A binder at this site had to cover a largely hydrophobic stretch of β-sheet while accommodating the charged side chains that lay beside it and in the surrounding loops. The target was a glyoxalase-like domain-containing protein from Actinomycetes, and the sequence used may represent a single domain of it. All structures and effects on binding were computed, and none was tested by experiment.

Target sequence: MSSPVIATVVFPARNFDAGVQAWSTVFGTGPTFSSNGVERQPGDADFAVFKTADIEIGLTSLPWVDEPLVLLDTDDIEARRQELIDAGAVGLGEVADGSLAPLGTAPVTNGNPTTGIVEVPGARLAVIELANGNRLGLRQTLPEQSGRRDPR

Starting minibinder, 91 residues: PSEEEREERRIKKAIRDLIRDNPFAFFLSLGNYIDEDSTPEELEAEKYDFLHRWFLIKVRQTDNPKEKEIFSKAAEWSLKKHEEIERRLRQ

Computed backbone of the complex, before any changes:
């Protein structure tokens, strides 16, 4: 078993523009990408990502991110999630009011209703709550398919 | 508005709805595809390839025929945008 890898932390941003400015100062550059570069409607959550070779910092107004959220990378999100559940953690799912709830207590609006795993291109994501109440993200990066496009 | 313009509006709405409904998944997963040194145009090309692939997942996951139609069209439109930008990057 390899040691867990933490390459991503997502911070809450009660004032998103101020947070982007503050983190831009830390990194010496603006975000690698953000919700400002995406067509949006009023009330949509804001998100910015600052990425380097070694670390990725997310910044978001998403309401259920109300404290820093660590993401652990894993080669097998189903197995890793189950190991943590077996040790007393609780799987979480996004529900209609935009919050996270324990799986099985309300219908989920995102992801598999049994596991809470959300599938996107190149990754699978889940959020769990440890026995002490801390929340943890899990991310499995999937291999890209050959021939998607040539490297530059 | 023309039929082509109406279809493009529907596709753009589907893209906005996908991102609005899944901001955590979108922003953190797109970050996995993007090199830290990407230019803005390279990022836009990667975004459309990501959307292309995501709409294919959505087509597979839904059993609603109207959703299958619009998601399939959004996947195709996104691929065309990706290829258009890629051609410009290669010149």
């Amino acid at each position: 078993m390899s040691s867990p890898v933490i390459a991503t932390v997502v911070f809450p941003a009660r004032n998103f523009d101020a947070g982007v400015q503050a983190w831009s100062t830390v990194f010496g550059t603006g975000p690698t990408f953000s919700s400002n570069g995406v067509e949006r409607q009023p009330g949509d959550a804001d998100f910015a990502v600052f990425k380097t070779a070694d670390i990725e910092i997310g910044l978001t107004s998403l309401p259920w991110v109300d404290e820093p959220l660590v993401l652990l990378d894993t080669d097998d999100i189903e197995a890793r999630r189950q190991e943590l559940i077996d040790a007393g953690a609780v799987g979480l799912g996004e529900v209609a009011d935009g919050s996270l709830a324990p799986l099985g207590t309300a219908p989920v609006t995102n992801g598999n209703p049994t596991t809470g795993i959300v599938e996107v291109p190149g990754a699978r994501l889940a959020v769990i709550e440890l026995a002490n109440g801390n929340r943890l993200g899990l991310r499995q990066t999937l291999p890209e398919q050959s021939g998607r496009r040539d490297p530059r | 508005p023309s039929e082509e313009e109406r279809e493009e509006r529907r596709i753009k709405k589907a893209i906005r709805d996908l991102i609005r409904d899944n901001p955590f998944a979108f922003f953190l997963s797109l970050g996995n595809y993007i090199d830290e040194d990407s230019t803005p145009e390279e990022l836009e090309a990667e975004k459309y390839d990501f959307l292309h692939r995501w709409f294919l997942i959505k087509v597979r996951q839904t059993d609603n025929p109207k959703e299958k139609e619009i998601f399939s069209k959004a996947a195709e439109w996104s691929l065309k945008k990706h290829e258009e930008i890629e051609r410009r990057l290669r010149q």

In the starting model, binder helix 2 lay against the sheet, with F24, F27 and L28 gathered around target F47. Helix 3 covered target V120 and P121, and helix 1 reached the loop carrying target E39 and D44. Each variant was made from the current lead, the best design up to that point, and compared with it.

With L30F, in helix 2, the design ranked higher and became the current lead. Both the leucine and the phenylalanine rested against target F33, so the gain may have come from a better fit between two aromatic rings. Nearby, the backbone of binder L28 acquired a hydrogen bond to target R139.

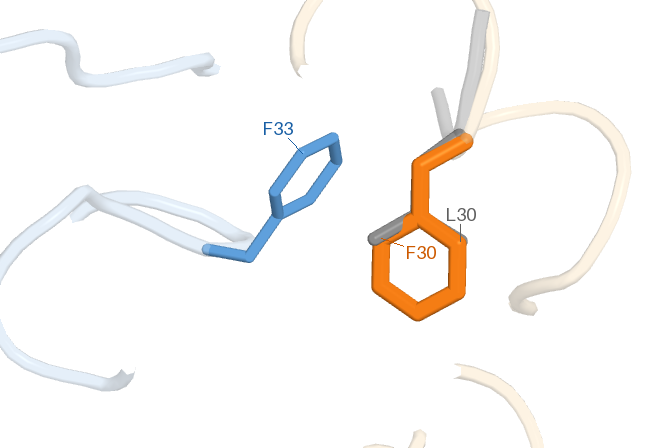
The L30F change, with the old side chain in gray, the new one in orange and target F33 in blue. In every panel, a dashed line is a polar contact in that particular model; the text goes by what most predictions agree on, which may be fewer bonds.

The combination of N22Y, F30W and D49W sent computed binding sharply down and was discarded. The loop tyrosine contacted target N110 and V118, but W30 left target F33 for V38, and W49 exchanged a salt bridge to target R148 for contact with S146 and G147. The binder also shifted, and helix 1 lost contacts with target V38 and D44. The added bulk may have displaced it, although no single change could be blamed.

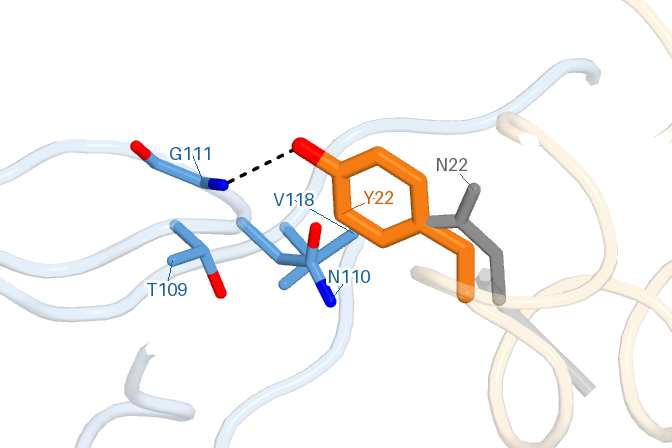
The N22Y change beside target T109, N110, G111 and V118.

R20M, in helix 1, left the ranking about the same and was not kept. The arginine had rested on target D44, whereas methionine also reached S35, V38 and R40. Contacts elsewhere were both gained and lost, and the broader coverage of this loop brought no net advantage.

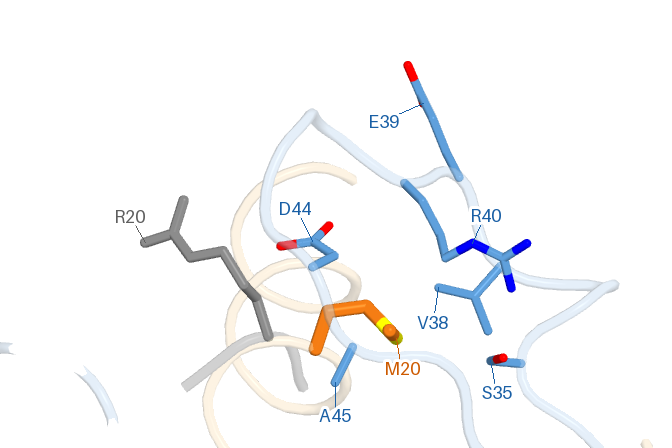
The R20M change among target S35, V38, R40 and D44.

Computed binding was essentially unchanged by F50Y in helix 3, so phenylalanine stayed. Either ring lay against target P121, suggesting that the added hydroxyl contributed little to this nonpolar contact.

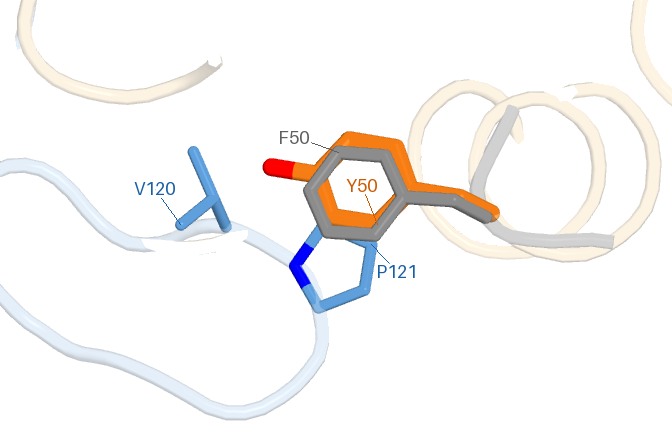
The F50Y change next to target V120 and P121.

The helix 2 variant Y33V ranked level with the current lead and was set aside. Tyrosine had leaned on target P121, while the much smaller valine only grazed target K51. The ring's contact therefore appeared dispensable, perhaps because helix 3 also covered that proline.

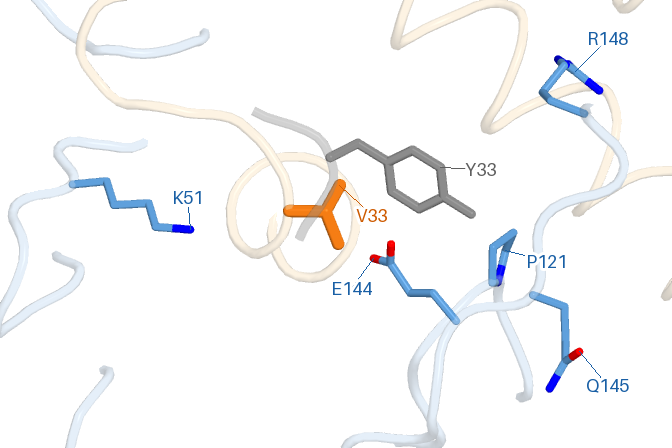
The Y33V change with target K51, P121 and neighboring residues.

Together, G31E, E46Y and F50V made the modelled interaction much weaker, and the current lead stood. In helix 2, the glycine backbone had hydrogen-bonded to target K51. Glutamate instead formed a salt bridge with target R139, but sat close to the like charge of target E56. In helix 3, Y46 lost the salt bridge to target R148, and V50 scarcely reached target P121. Crowding and repulsion at position 31 could explain the shifted binding orientation, but the helix 3 losses may also have mattered.

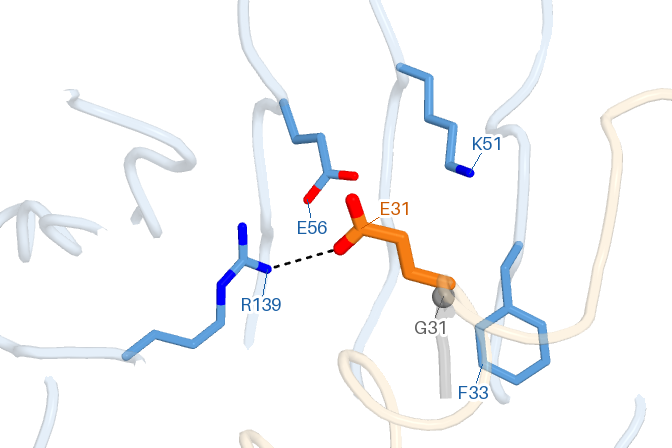
The G31E change among target F33, K51, E56 and R139.

D35S, in the loop after helix 2, was expected neither to help nor to hurt and was not adopted. The aspartate had only brushed target T32, and serine made no lasting contact, consistent with a position at the margin of the interface.

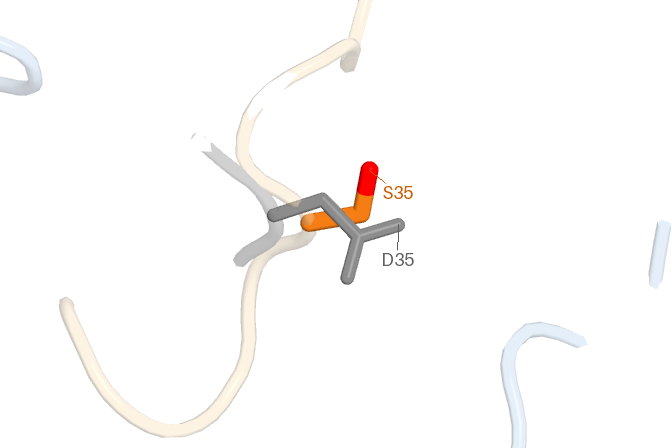
The D35S change, with no target residue close enough to be drawn.

Shortening an acidic side chain in helix 3 through E46D left computed binding about where it was, and glutamate was retained. The salt bridge moved from target R148 to R149. These adjacent arginines apparently offered a partner to a carboxylate of either reach.

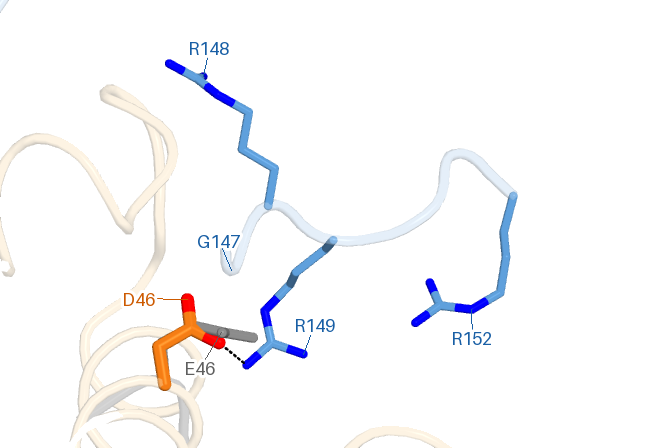
The E46D change near target G147, R148, R149 and R152.

R20H ranked about the same as the current lead and did not replace it. Histidine kept the contact with target D44, added V38 and R40, and hydrogen-bonded to D44 and the E39 backbone. Binder F27 meanwhile lost touch with target V38. Hydrogen bonds at the edge of an interface compete with water, which may be why these brought no evident benefit.

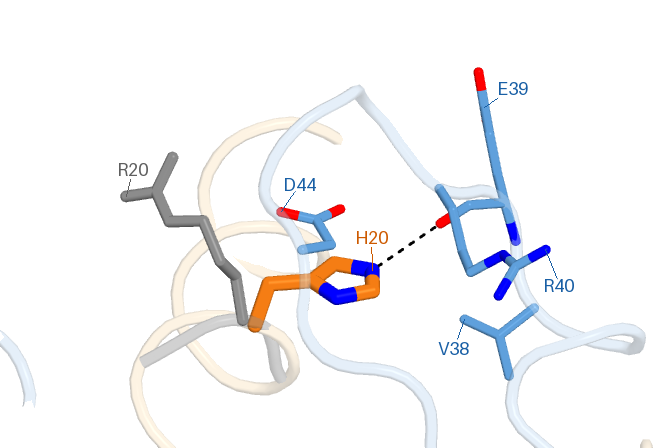
The R20H change beside target V38, E39, R40 and D44.

The modelled interaction held steady with Y33W, which was not carried forward. Tryptophan preserved the tyrosine's contact with target P121 and extended to S146, but the larger ring seemed to gain little from this polar neighbor.

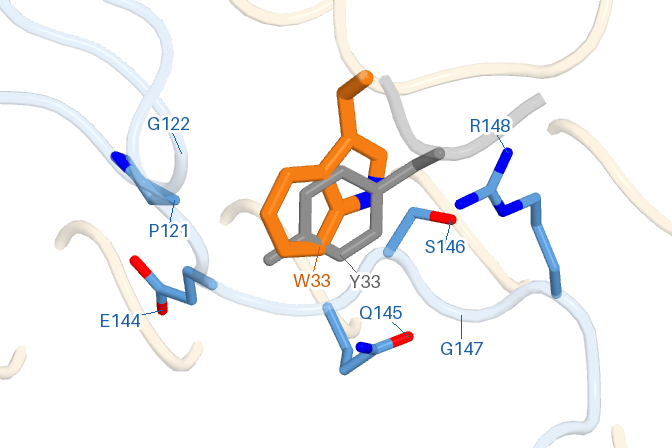
The Y33W change with target P121, G122 and the stretch from E144 to R148.

Y33F made no appreciable difference to the ranking, and tyrosine remained. Phenylalanine still lay against target P121 and also met G122, which suggested that the tyrosine hydroxyl was not needed.

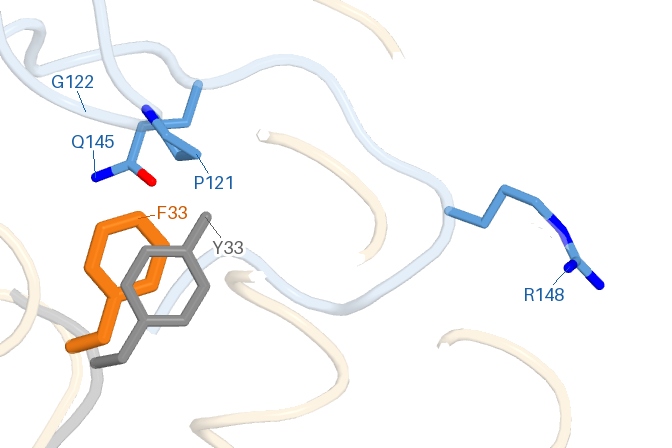
The Y33F change near target P121, G122, Q145 and R148.

After D49L, in helix 3, computed binding stayed level and the current lead was unchanged. Leucine gave up the aspartate's salt bridge to target R148 and found no stable partner. That bridge thus appeared to be worth little, making its loss an unlikely explanation for the large drop in the earlier variant containing D49W.

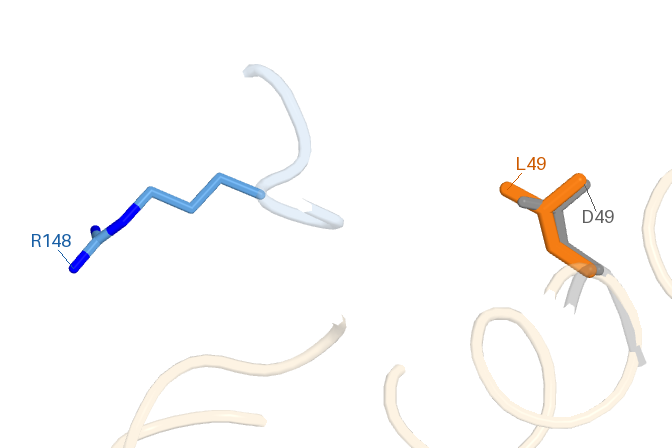
The D49L change beside target R148.

A helix 3 variant combining E46R, R53M and R60M ranked lower and was dropped. M53 kept the contact with target P121 and removed a positive charge from the vicinity of target R148. However, R46 lost the salt bridge to that arginine, M60 lost the one to target E119, and neither made a steady contact in exchange. The missing charge pairs plausibly outweighed any relief of repulsion, although their separate effects were not resolved.

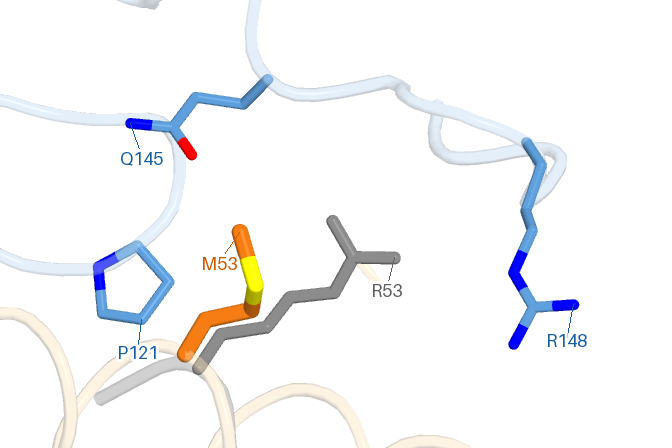
The R53M change with target P121, Q145 and R148.

P23L, at the start of helix 2, strengthened the modelled interaction and was taken into the current lead. Proline had contacted only target L62, whereas leucine reached A45 and F47 as well. The longer nonpolar side chain probably covered this edge of the hydrophobic patch more fully. Helix 1 also gained contacts, including a hydrogen bond from binder D17 to target Q41, so the benefit may not have been purely local.

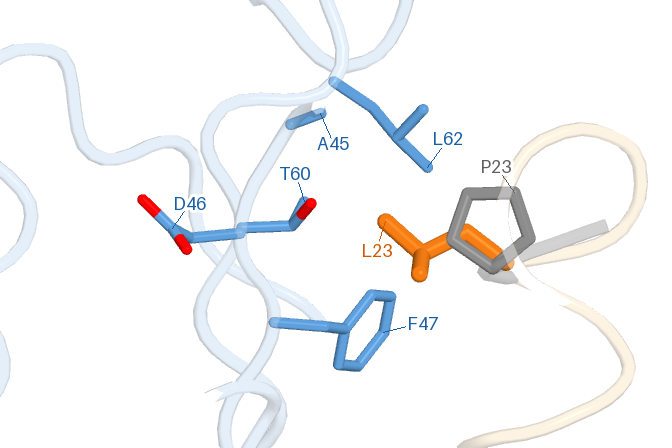
The P23L change among target A45, D46, F47, T60 and L62.

When F27M, L28V and S29G were made together in helix 2, computed binding went up, and this variant became the current lead. F27 had spread across target F33, S34, S35, V38, F47 and V49, whereas methionine kept F47 and reached V10 and T60 on the sheet. V28 gave up target V10 and F47 but retained L71, L125 and the backbone hydrogen bond to R139. G29 lost the serine's hydrogen bond to the target P121 backbone and only skimmed the surface.

Elsewhere, binder F24 gained contact with target V10, binder N22 hydrogen-bonded to target N110, and binder R16 formed a salt bridge with target E39. A flexible methionine with smaller neighbors may have let the helix settle better on the sheet, but the gain could be assigned only to the group.

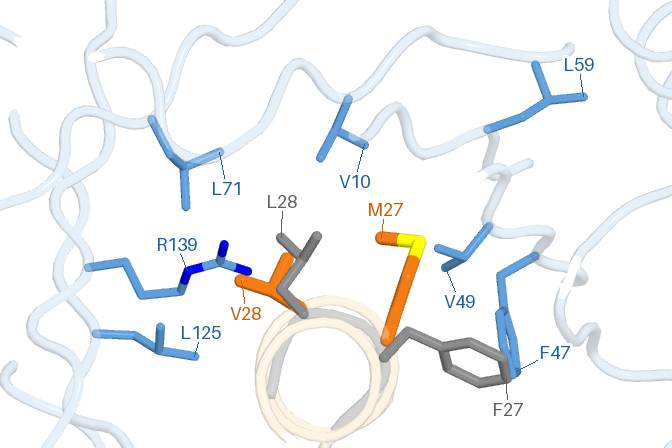
The F27M and L28V changes with target V10, F47, L71, L125 and R139.

D35G ranked alongside the current lead and was not retained. Aspartate had no steady target contact in this background, and glycine came only just within reach of target T32. As with serine, removing the charge from this loop position seemed immaterial.

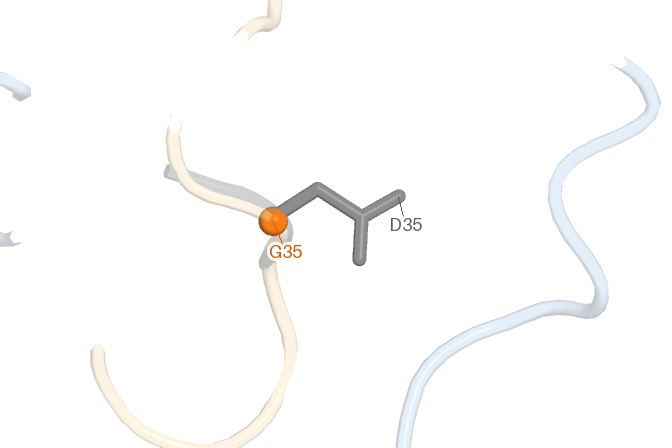
The D35G change, with no target residue near enough to appear.

The variant carrying N22D, G31Y and L43K ranked far worse and was rejected. D22 kept the hydrogen bond to target N110 but brought a negative charge near target E94, and K43 in helix 3 largely lost the leucine's contact with target T32. Y31 pressed against target T32, F33, V49, K51 and E56, without the glycine's backbone hydrogen bond to K51. Both variants that placed a side chain at position 31 had thus fared badly, suggesting a need for close backbone approach, although neither isolated that change.

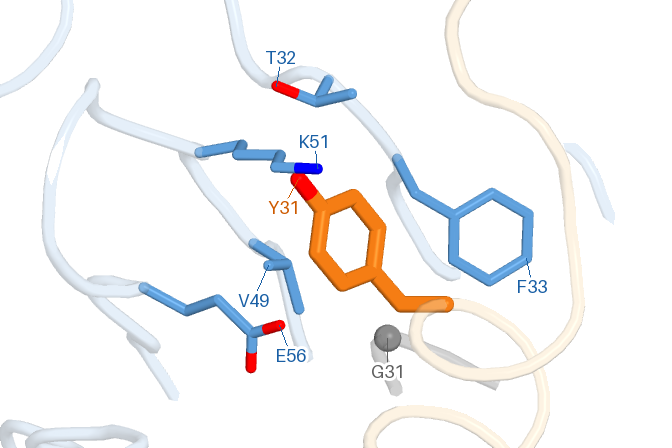
The G31Y change among target T32, F33, V49, K51 and E56.

Y33W, made on the current lead with its revised helix 2, left computed binding about the same and was not kept. Beyond the tyrosine's contact with target P121, tryptophan reached G122, E144, Q145 and S146. Since valine, phenylalanine and tryptophan had each ranked level with tyrosine, contact area here appeared to matter little.

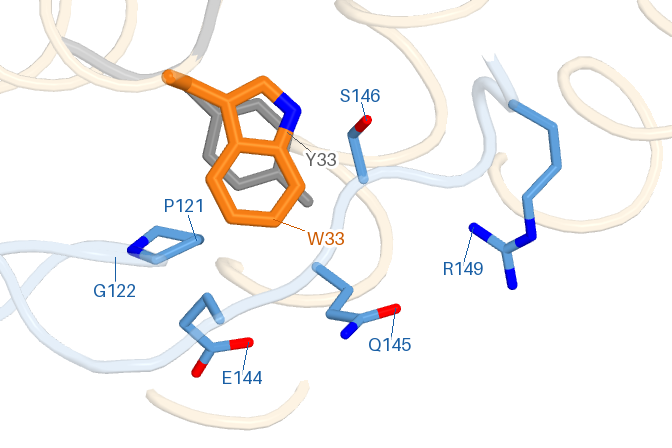
The Y33W change beside target P121, G122, E144, Q145 and S146.

The best design overall carried P23L, F27M, L28V, S29G and L30F, all in helix 2. It ranked far better than the starting design, and its interface was predicted with confidence.

Final sequence: PSEEEREERRIKKAIRDLIRDNLFAFMVGFGNYIDEDSTPEELEAEKYDFLHRWFLIKVRQTDNPKEKEIFSKAAEWSLKKHEEIERRLRQ

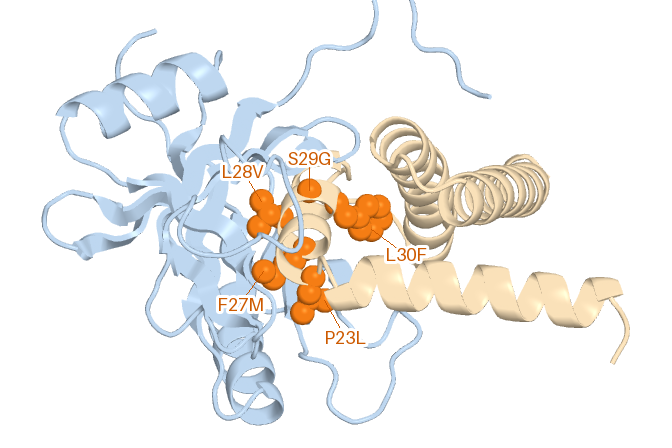
The final complex, with the target in pale blue, the binder in pale orange and side chains that differ from the start as orange spheres.

Taken together, the predictions favored a binder whose helix 2 fitted the target's sheet with nonpolar side chains of suitable shape. This meant leucine at 23 against target A45, F47 and L62, and phenylalanine at 30 against target F33, with M27, V28 and G29 favored as a set. Binder F24 covered target V10, W64, L69 and L71, binder N32 hydrogen-bonded to target R139 and T141, and binder W54 and I57 covered target V120 and P121, although none of these was varied. Binder positions 20, 33 and 35 tolerated every replacement tried, and extra contacts there brought no predicted gain.

The predictions also favored keeping binder G31, with its backbone bonded to target K51, along with an acidic residue at 46 and an arginine at 60 opposite target E119. They argued against a side chain at 31, against adding bulk at 22, 30 and 49 together, and against acidic groups near target E56 or E94. These cautions were less certain than the preferences at 23 and 30, because each rested on variants with several simultaneous changes.